Biochemist: The target is a methylated-DNA-[protein]-cysteine S-methyltransferase DNA binding domain-containing protein from Nocardioides, and the binder is a 74-residue minibinder.
Target sequence: MPTDTVPNLARQAEQILVAIARESVDPITYGELAERLTPEGQRAVPARQIGKVIVEMRDRRGTWSWTPFLTAWVVNADTGEPGEGYFVNGVGDAAAVRAKTHERLVGGIYEA
Starting binder sequence: PTPMLEVISEFERRWLAGRTPEAGLRALAEIRREYPVSRRTRLRLIQLQDAIEVGYAPEAIDEMIEGALREAAA

This is the structural model for those sequences.
């Protein structure tokens, strides 16, 4: 089974997460993101690889300068908070990031 | 419009004077009044403002500035 590279998965995750962020301030879990990244009929993307995808998004600009903010939408099911990859650089309160980013996306500012 | 490298460099200079949320937000307000900026530069300034307002640590803001400067210099 072919394995997508982390940069390729990060681009896919970016598209999934922006769609979610436009609709809601409510996050998804690491497992749910892994499911959405997994092609039909193929092995599930491991949860540990999702952590690498989060770091990739955080550390690169992706398609948009605000791509790192999308990592606030991915949380551990147990805590409701992002995992270690989100916090490595001491980034802000995830709920506040989601609220601000959602507002910017709805207003069209980040996509301008 | 003023080139992004010049604008972000000026923000960095003002940011480094205190590296506090208050200093950063003041600097951004001043720069938005003082400089005619491209859409791309304006978006980067808004991103910095949003990060400061949601509580990014000063080190994270430093990294965002460094990344923007690297992009602008390329």
């Amino acid at each position: 089974m072919p394995t997508d590279t982390v940069p390729n998965l990060a681009r896919q995750a970016e598209q999934i997460l922006v769609a979610i962020a436009r609709e809601s301030v409510d996050p998804i879990t690491y497992g749910e993101l892994a499911e959405r990244l997994t092609p039909e009929g193929q092995r599930a993307v491991p949860a540990r690889q999702i952590g690498k995808v989060i770091v990739e998004m955080r550390d690169r600009r992706g398609t948009w300068s605000w791509t790192p903010f999308l990592t606030a939408w991915v949380v551990n099911a147990d805590t409701g908070e992002p995992g270690e990859g989100y916090f490595v650089n001491g980034v802000g309160d995830a709920a506040a990031v989601r609220a601000k980013t959602h507002e910017r996306l709805v207003g069209g500012i980040y996509e301008a | 419009p003023t080139p992004m490298l010049e604008v972000i460099s000026e923000f960095e200079r003002r940011w480094l004077a205190g590296r506090t949320p208050e200093a950063g937000l003041r600097a951004l307000a001043e720069i938005r009044r003082e400089y005619p900026v491209s859409r791309r530069t304006r978006l980067r300034l808004i991103q910095l403002q949003d990060a400061i307002e949601v509580g990014y640590a000063p080190e994270a803001i430093d990294e965002m500035i460094e990344g923007a400067l690297r992009e602008a210099a390329a």
Every structure and every effect on binding discussed here is a computed estimate, and none has been tested by experiment. The first mutant carries four replacements: R44K in helix 3, Y56P in the loop after it, and E63Q and E71S in helix 4. What do those residues do in the template, and how does the mutant fare?

Structural biologist: In the template, the binder's R44 rests against the target's S65, Y56 sits against F69, V91 and G92, and E63 hydrogen-bonds to N89. E71 has no steady contact with the target. With all four changed, predicted affinity decreases sharply, so the template stays as it was. The model doesn't place the new side chains reliably, so their contacts can't be read. Proline lacks tyrosine's aromatic ring, which may hurt, but with four changes together no single one can be blamed.

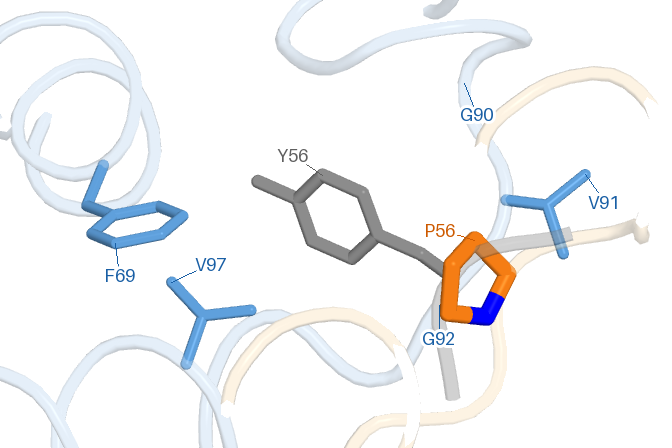
Close-up of Y56P, with the old side chain in gray, the new one in orange and the target's F69, G90, V91, G92 and V97 in blue. Here and below, any dashes link polar atoms that lie close in one sampled model; some don't hold up in repeat predictions, and the text doesn't count them.

Biochemist: Take position 56 alone, then. What about Y56L, which swaps the aromatic ring for a branched aliphatic chain near the target's F69, V91 and G92?

Structural biologist: This mutant is less likely to bind, by the model, and Y56 stays in the template. L56 has no dependable placement, so there are no new contacts to compare. Leucine is still hydrophobic, so the probable loss is the flat aromatic surface that tyrosine offers F69.

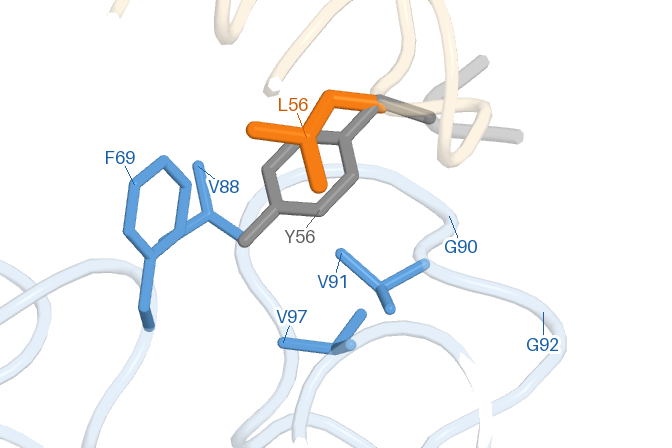
Close-up of Y56L, showing the target's F69, V88, G90, V91, G92 and V97.

Biochemist: And Y56I? Isoleucine is also aliphatic, but it branches closer to the backbone. It would replace the same tyrosine contacts with F69, V91 and G92.

Structural biologist: Predicted affinity decreases here too, and the template is unchanged. Again the replacement isn't positioned with any confidence. The result fits the same inference: greasiness alone doesn't seem to stand in for an aromatic ring at this loop position.

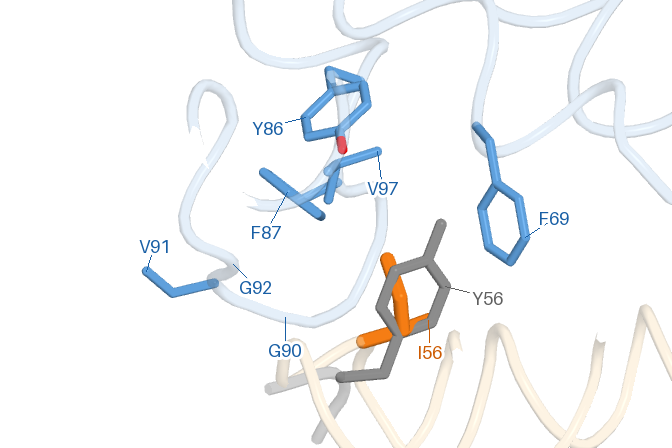
Close-up of Y56I, showing the target's F69, Y86, F87, G90, V91, G92 and V97.

Biochemist: Next is E63W in helix 4. It trades a charged side chain, hydrogen-bonded to the target's N89, for the largest aromatic one. What does the model make of it?

Structural biologist: Very little changes: the mutant ranks about level with the template, which keeps E63. W63 gives up the hydrogen bond to N89 and lies against the target's D59 and F87 instead. Perhaps the new contact with F87 roughly pays for the lost polar one.

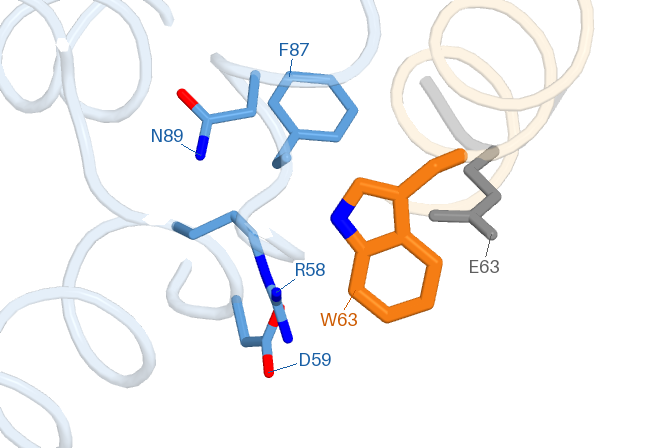
Close-up of E63W, showing the target's R58, D59, F87 and N89.

Biochemist: Back to helix 3 for A51L. The alanine is small and touches the target's F69. How does a larger hydrophobic side chain do there?

Structural biologist: It is less likely to bind, by the model, so A51 remains. L51 can't be placed with confidence, and its contacts are unknown. A reasonable inference is that there is little spare room beside F69, so added bulk costs more than added hydrophobic surface returns.

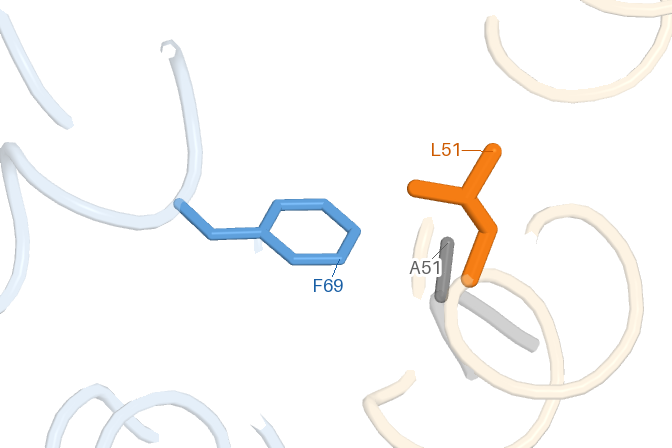
Close-up of A51L, showing the target's F69.

Biochemist: One turn earlier on that helix is D50, which looks busy: it contacts the target's K100, forms a salt bridge with R104 and hydrogen-bonds to Y110. What happens with D50T?

Structural biologist: Predicted affinity decreases, and the aspartate stays. The model offers no trustworthy position for T50. Threonine is polar but uncharged, so it can't form a salt bridge with R104, and that is the likeliest cost.

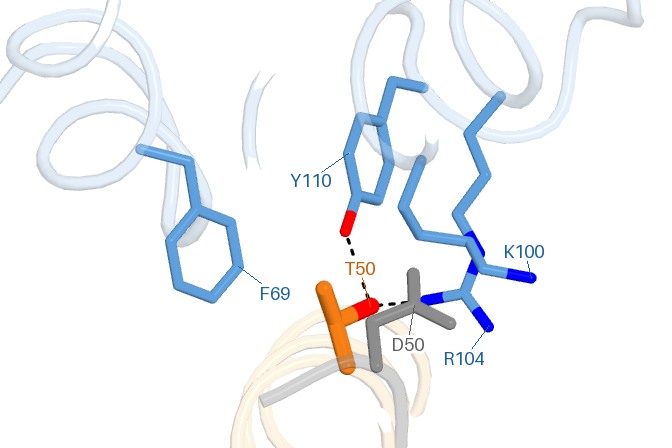
Close-up of D50T, showing the target's F69, K100, R104 and Y110.

Biochemist: Then D50E keeps the negative charge and adds one carbon to the side chain. The same partners are at stake: K100, R104 and Y110.

Structural biologist: Even so, the mutant is less likely to bind, by the model, and D50 is retained. E50 lacks a dependable placement as well. Since the charge is preserved, charge alone doesn't appear to be enough; the longer side chain may suit this spot less well.

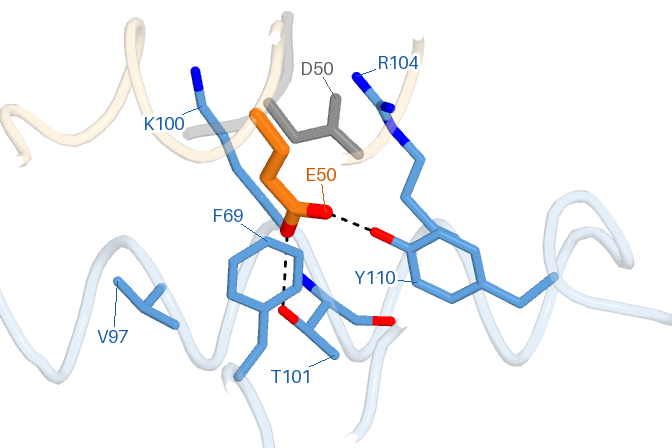
Close-up of D50E, showing the target's F69, V97, K100, T101, R104 and Y110.

Biochemist: At the end of helix 3, V54 touches the target's A96, V97 and K100, and its backbone hydrogen-bonds to the backbone of D93. What does V54F do?

Structural biologist: Predicted affinity increases, so F54 goes into the template. The phenylalanine now reaches the target's F69 while keeping V97 and K100, though the contact with A96 and the backbone bond to D93 are gone. The whole binder also shifts. I46 gains contact with R104, and the backbone bond from A57 moves from G90 to N89. D50 no longer lies against K100, and E53 loses its salt bridge with that lysine. The larger aromatic side chain meeting F69 is a plausible source of the gain.

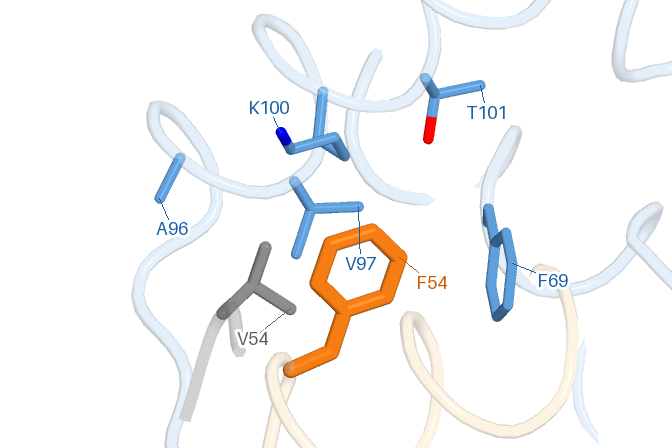
Close-up of V54F, showing the target's F69, A96, V97, K100 and T101.

Biochemist: With F54 in place, Q47 in helix 3 hydrogen-bonds to the target's S65 and touches W66 and Y110. How does the shorter, negatively charged Q47D compare?

Structural biologist: By the model it is more likely to bind, and D47 joins F54 in the template. The hydrogen bond to S65 survives, but the contacts with W66 and Y110 don't. On contacts alone this should look like a loss, so they don't explain the improvement.

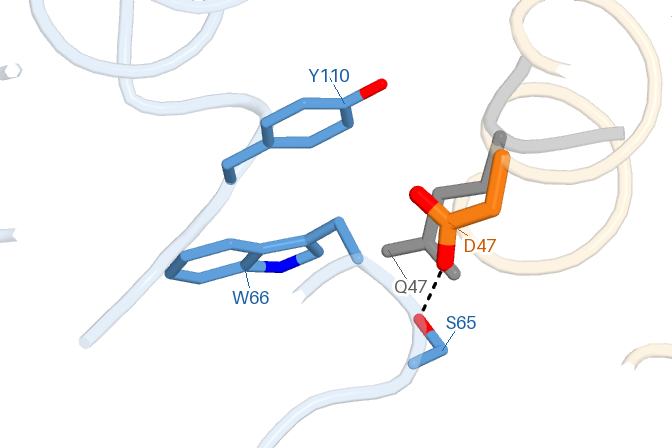
Close-up of Q47D, showing the target's S65, W66 and Y110.

Biochemist: Now the loop again. A57 touches the target's N89 and forms a backbone-to-backbone hydrogen bond with it. What does A57L do?

Structural biologist: It lowers predicted affinity, and the template keeps A57. L57 still has the backbone bond and the contact with N89, and it even adds G90. More contact evidently isn't better here; the larger side chain may be awkward to accommodate.

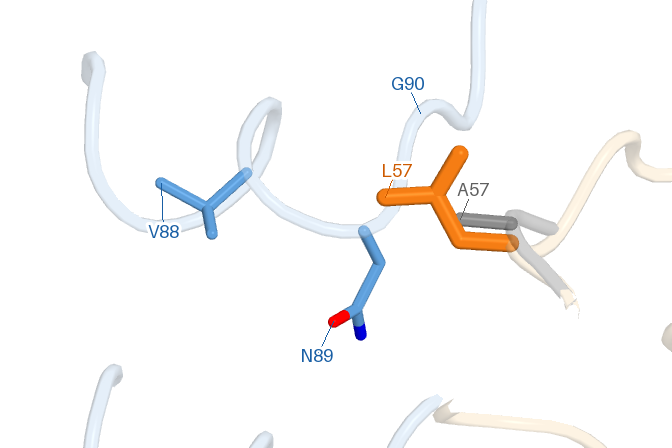
Close-up of A57L, showing the target's V88, N89 and G90.

Biochemist: I46 in helix 3 touches the target's R104 and I109. Methionine is similarly hydrophobic but unbranched. How does I46M rank?

Structural biologist: Far below the template, which keeps I46. M46 holds on to R104 but loses I109, and the pose moves. L43 also leaves I109, D50 loses its hydrogen bond to Y110, and R39 loses a salt bridge with the target's E111. R44 ends up near R60, where like charges repel. D47 does pick up F69 and a hydrogen bond to Y110, without rescuing the mutant. Methionine's greater flexibility may make it a poorer anchor than isoleucine.

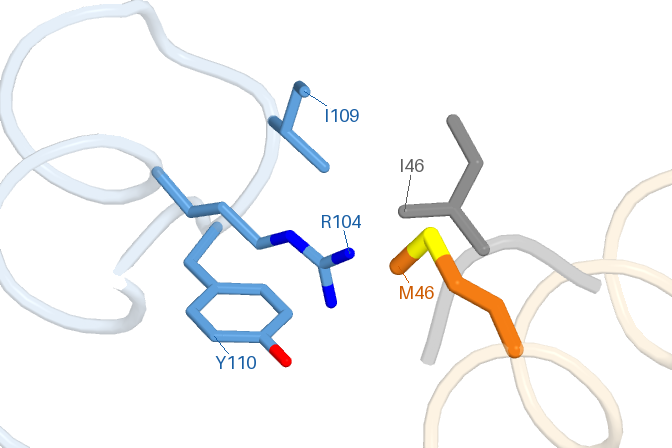
Close-up of I46M, showing the target's R104, I109 and Y110.

Biochemist: Another mutant brings four replacements at once: A51K, G55D, A60G and E63M. In the template, A51 touches the target's F69, G55 lies lightly against N89, G90 and V91, A60 grazes N89, and E63 grazes D59. What is the verdict?

Structural biologist: A large drop in predicted affinity, so none of the four is adopted. The model can't settle on a position for any of the new side chains. K51 would put a long, charged chain beside F69, which may well be unfavorable, but the four changes can't be separated.

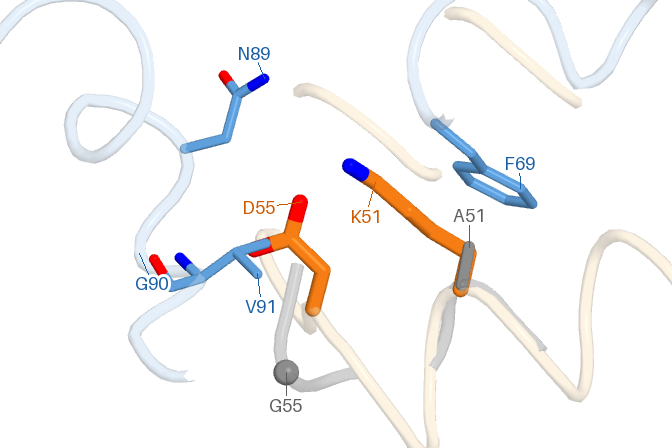
Close-up of G55D and A51K, with the variant laid onto the earlier design's pose and the target's F69, N89, G90 and V91 shown.

Biochemist: And the set R44L, I46M, A60K and E63D? R44 has only a light contact with the target's S65, I46 touches R104 and I109, and A60 and E63 still graze N89 and D59.

Structural biologist: This one is much less likely to bind, by the model, and the template stands. No replacement has a reliable placement. I46M is already strongly unfavorable by itself, so it may account for much of the drop; what the other three contribute is unknown.

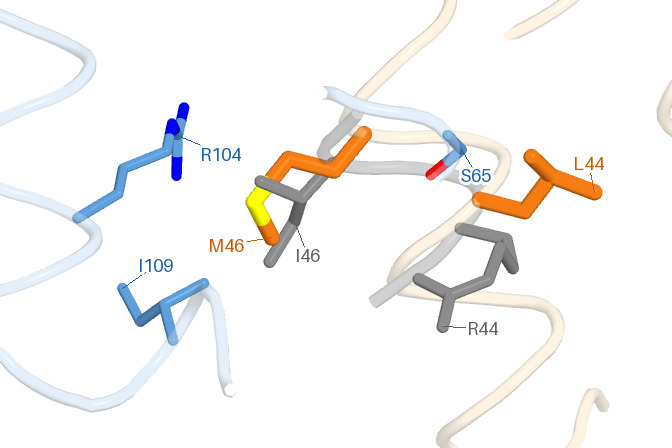
Close-up of I46M and R44L, showing the target's S65, R104 and I109.

Biochemist: Position 57 once more, with A57V, a smaller step up in size than leucine. The alanine has its contact and backbone bond with the target's N89.

Structural biologist: The prediction hardly moves, and A57 is kept. V57 retains both the contact and the backbone bond with N89. Set beside the leucine result, this suggests that a modest increase in size is tolerated while a larger one is not.

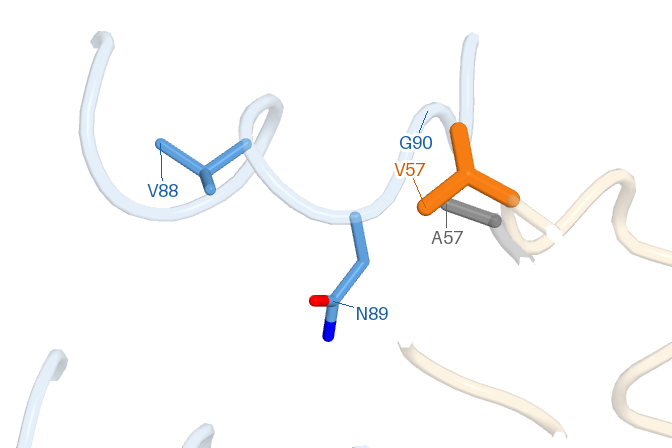
Close-up of A57V, showing the target's V88, N89 and G90.

Biochemist: Now F54Y, Y56F, E59A and E63S together. F54 touches the target's F69, V97 and K100; Y56 touches F69, N89 and V91; E59 has no steady contact; E63 only grazes D59. What does the combination do?

Structural biologist: Predicted affinity increases by a large margin, and all four enter the template alongside D47. F56 now sits among the target's R58, P68, F69, Y86, F87 and V97. Y54 keeps F69 and V97, A59 touches D59, and S63 contacts D59 and hydrogen-bonds to the backbone of R60. The pose shifts too: D47 trades its bond with S65 for a salt bridge with R104, a hydrogen bond to Y110 and contact with F69. In exchange, I46 leaves I109 and R39 loses its salt bridge with E111. The wider hydrophobic surroundings of F56 probably help, but the four replacements arrive together, so none earns the credit alone.

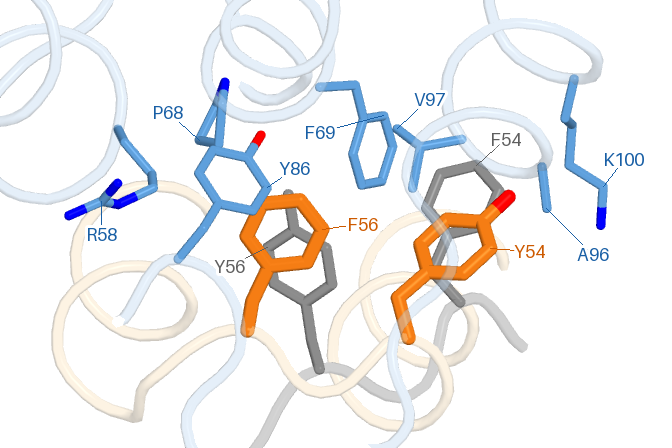
Close-up of Y56F and F54Y, showing the target's R58, P68, F69, Y86, A96, V97 and K100.

Biochemist: F56 has all those neighbors now: R58, P68, F69, Y86, F87 and V97. What does F56D do to the template?

Structural biologist: It is far less likely to bind, by the model, so F56 stays. D56 has no dependable position. Even with R58 nearby, a small charged side chain is probably a poor match for surroundings that are mostly hydrophobic and aromatic.

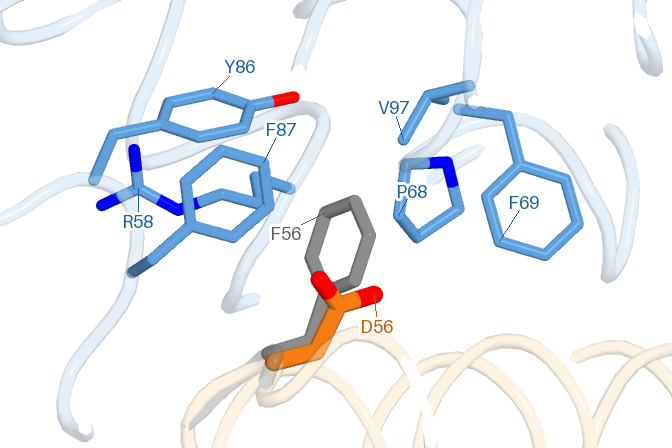
Close-up of F56D, with the variant laid onto the earlier design's pose and the target's R58, P68, F69, Y86, F87 and V97 shown.

Biochemist: Then Y54W, one aromatic residue for another, where the tyrosine touches the target's F69 and V97.

Structural biologist: The two come out about even, and Y54 is kept. W54 holds F69 and V97 and adds K100, while D50 loses its salt bridge with that same lysine. The gain and the loss may simply offset each other.

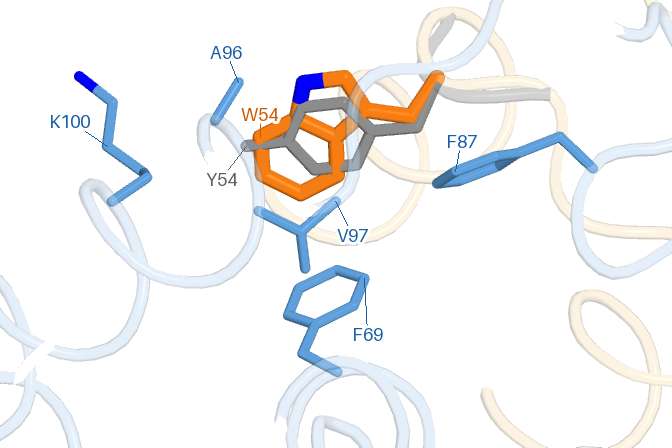
Close-up of Y54W, showing the target's F69, F87, A96, V97 and K100.

Biochemist: Next, D50E, A59H, A60L and E66Q in one mutant. D50 has its salt bridge with the target's K100, A59 touches D59, A60 touches R58, and E66 has no steady contact.

Structural biologist: Predicted affinity decreases, and the template is unchanged. Many contacts actually look richer. E50 forms salt bridges with both K100 and R104, L60 adds Y86 to R58, Y54 gains A96, and the backbone of A57 bonds with that of Y86. Q66 still makes no steady contact. Against that, H59 swaps D59 for G85, F56 loses R58, and S63 bonds to the backbone of R58 instead of R60. The contacts don't clearly explain the drop, and no single replacement can be singled out.

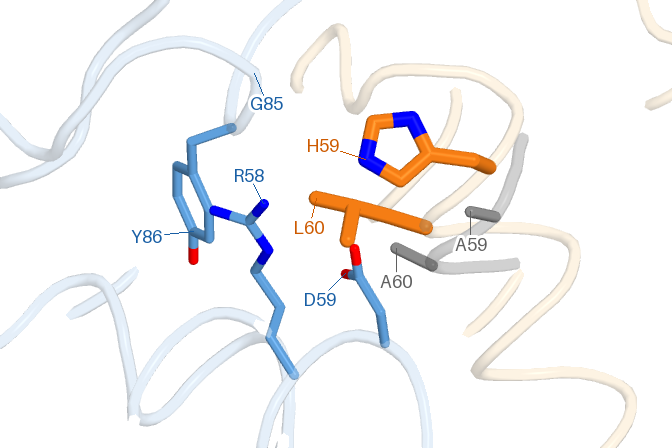
Close-up of A60L and A59H, showing the target's R58, D59, G85 and Y86.

Biochemist: So which design ends up on top, and how does it differ from the start?

Structural biologist: The best is the template carrying Q47D, V54Y, Y56F, E59A and E63S. By the model it is far more likely to bind than the starting design, and its interface is modelled with confidence, though whether it really binds is unknown.
Final binder sequence: PTPMLEVISEFERRWLAGRTPEAGLRALAEIRREYPVSRRTRLRLIDLQDAIEYGFAPAAIDSMIEGALREAAA

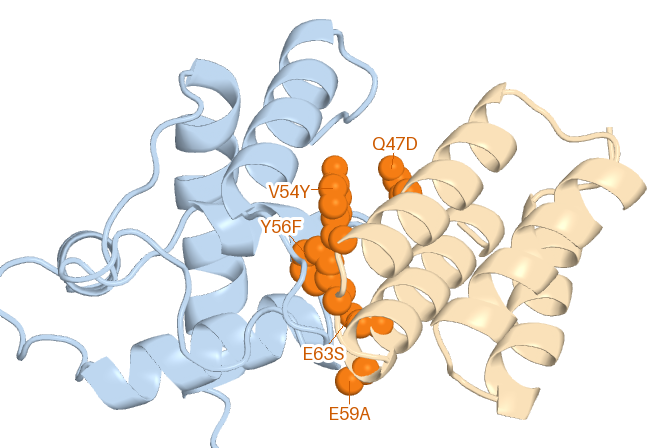
The whole final complex, with the target in pale blue, the binder in pale orange and the side chains that differ from the start as orange spheres.

Biochemist: What, then, does this target want from a binder?

Structural biologist: The predictions favor an aromatic residue at binder position 56, set among the target's R58, P68, F69, Y86, F87 and V97. Tyrosine and phenylalanine both appear in templates there, while leucine, isoleucine and aspartate each fall short alone. Position 54 also favors an aromatic side chain against F69 and V97: phenylalanine improves on valine, and tyrosine and tryptophan come out about equal.

Biochemist: And the charged side?

Structural biologist: The target's K100 and R104 favor acidic partners. Aspartate does well at 47, and at 50 it is preferred to threonine and, in the starting design, to the longer glutamate. So both charge and length seem to count.

Biochemist: Where should a designer hold back?

Structural biologist: Keep position 51 small beside F69, since leucine does worse. At 57, alanine or valine is acceptable but leucine isn't. Keep isoleucine at 46; methionine is strongly disfavored, even though I46 has little direct contact in the final model. Position 63 is more forgiving: tryptophan matches glutamate, and serine sits in the best design with a hydrogen bond to the backbone of R60, though its own share of the gain is unresolved. L43 against I109 and M64 against P68 and F69 also line the final interface, but neither is varied, so their importance remains an open question. Above all, extra contacts aren't a goal in themselves: A57L gains one and still does worse, while Q47D loses two and does better.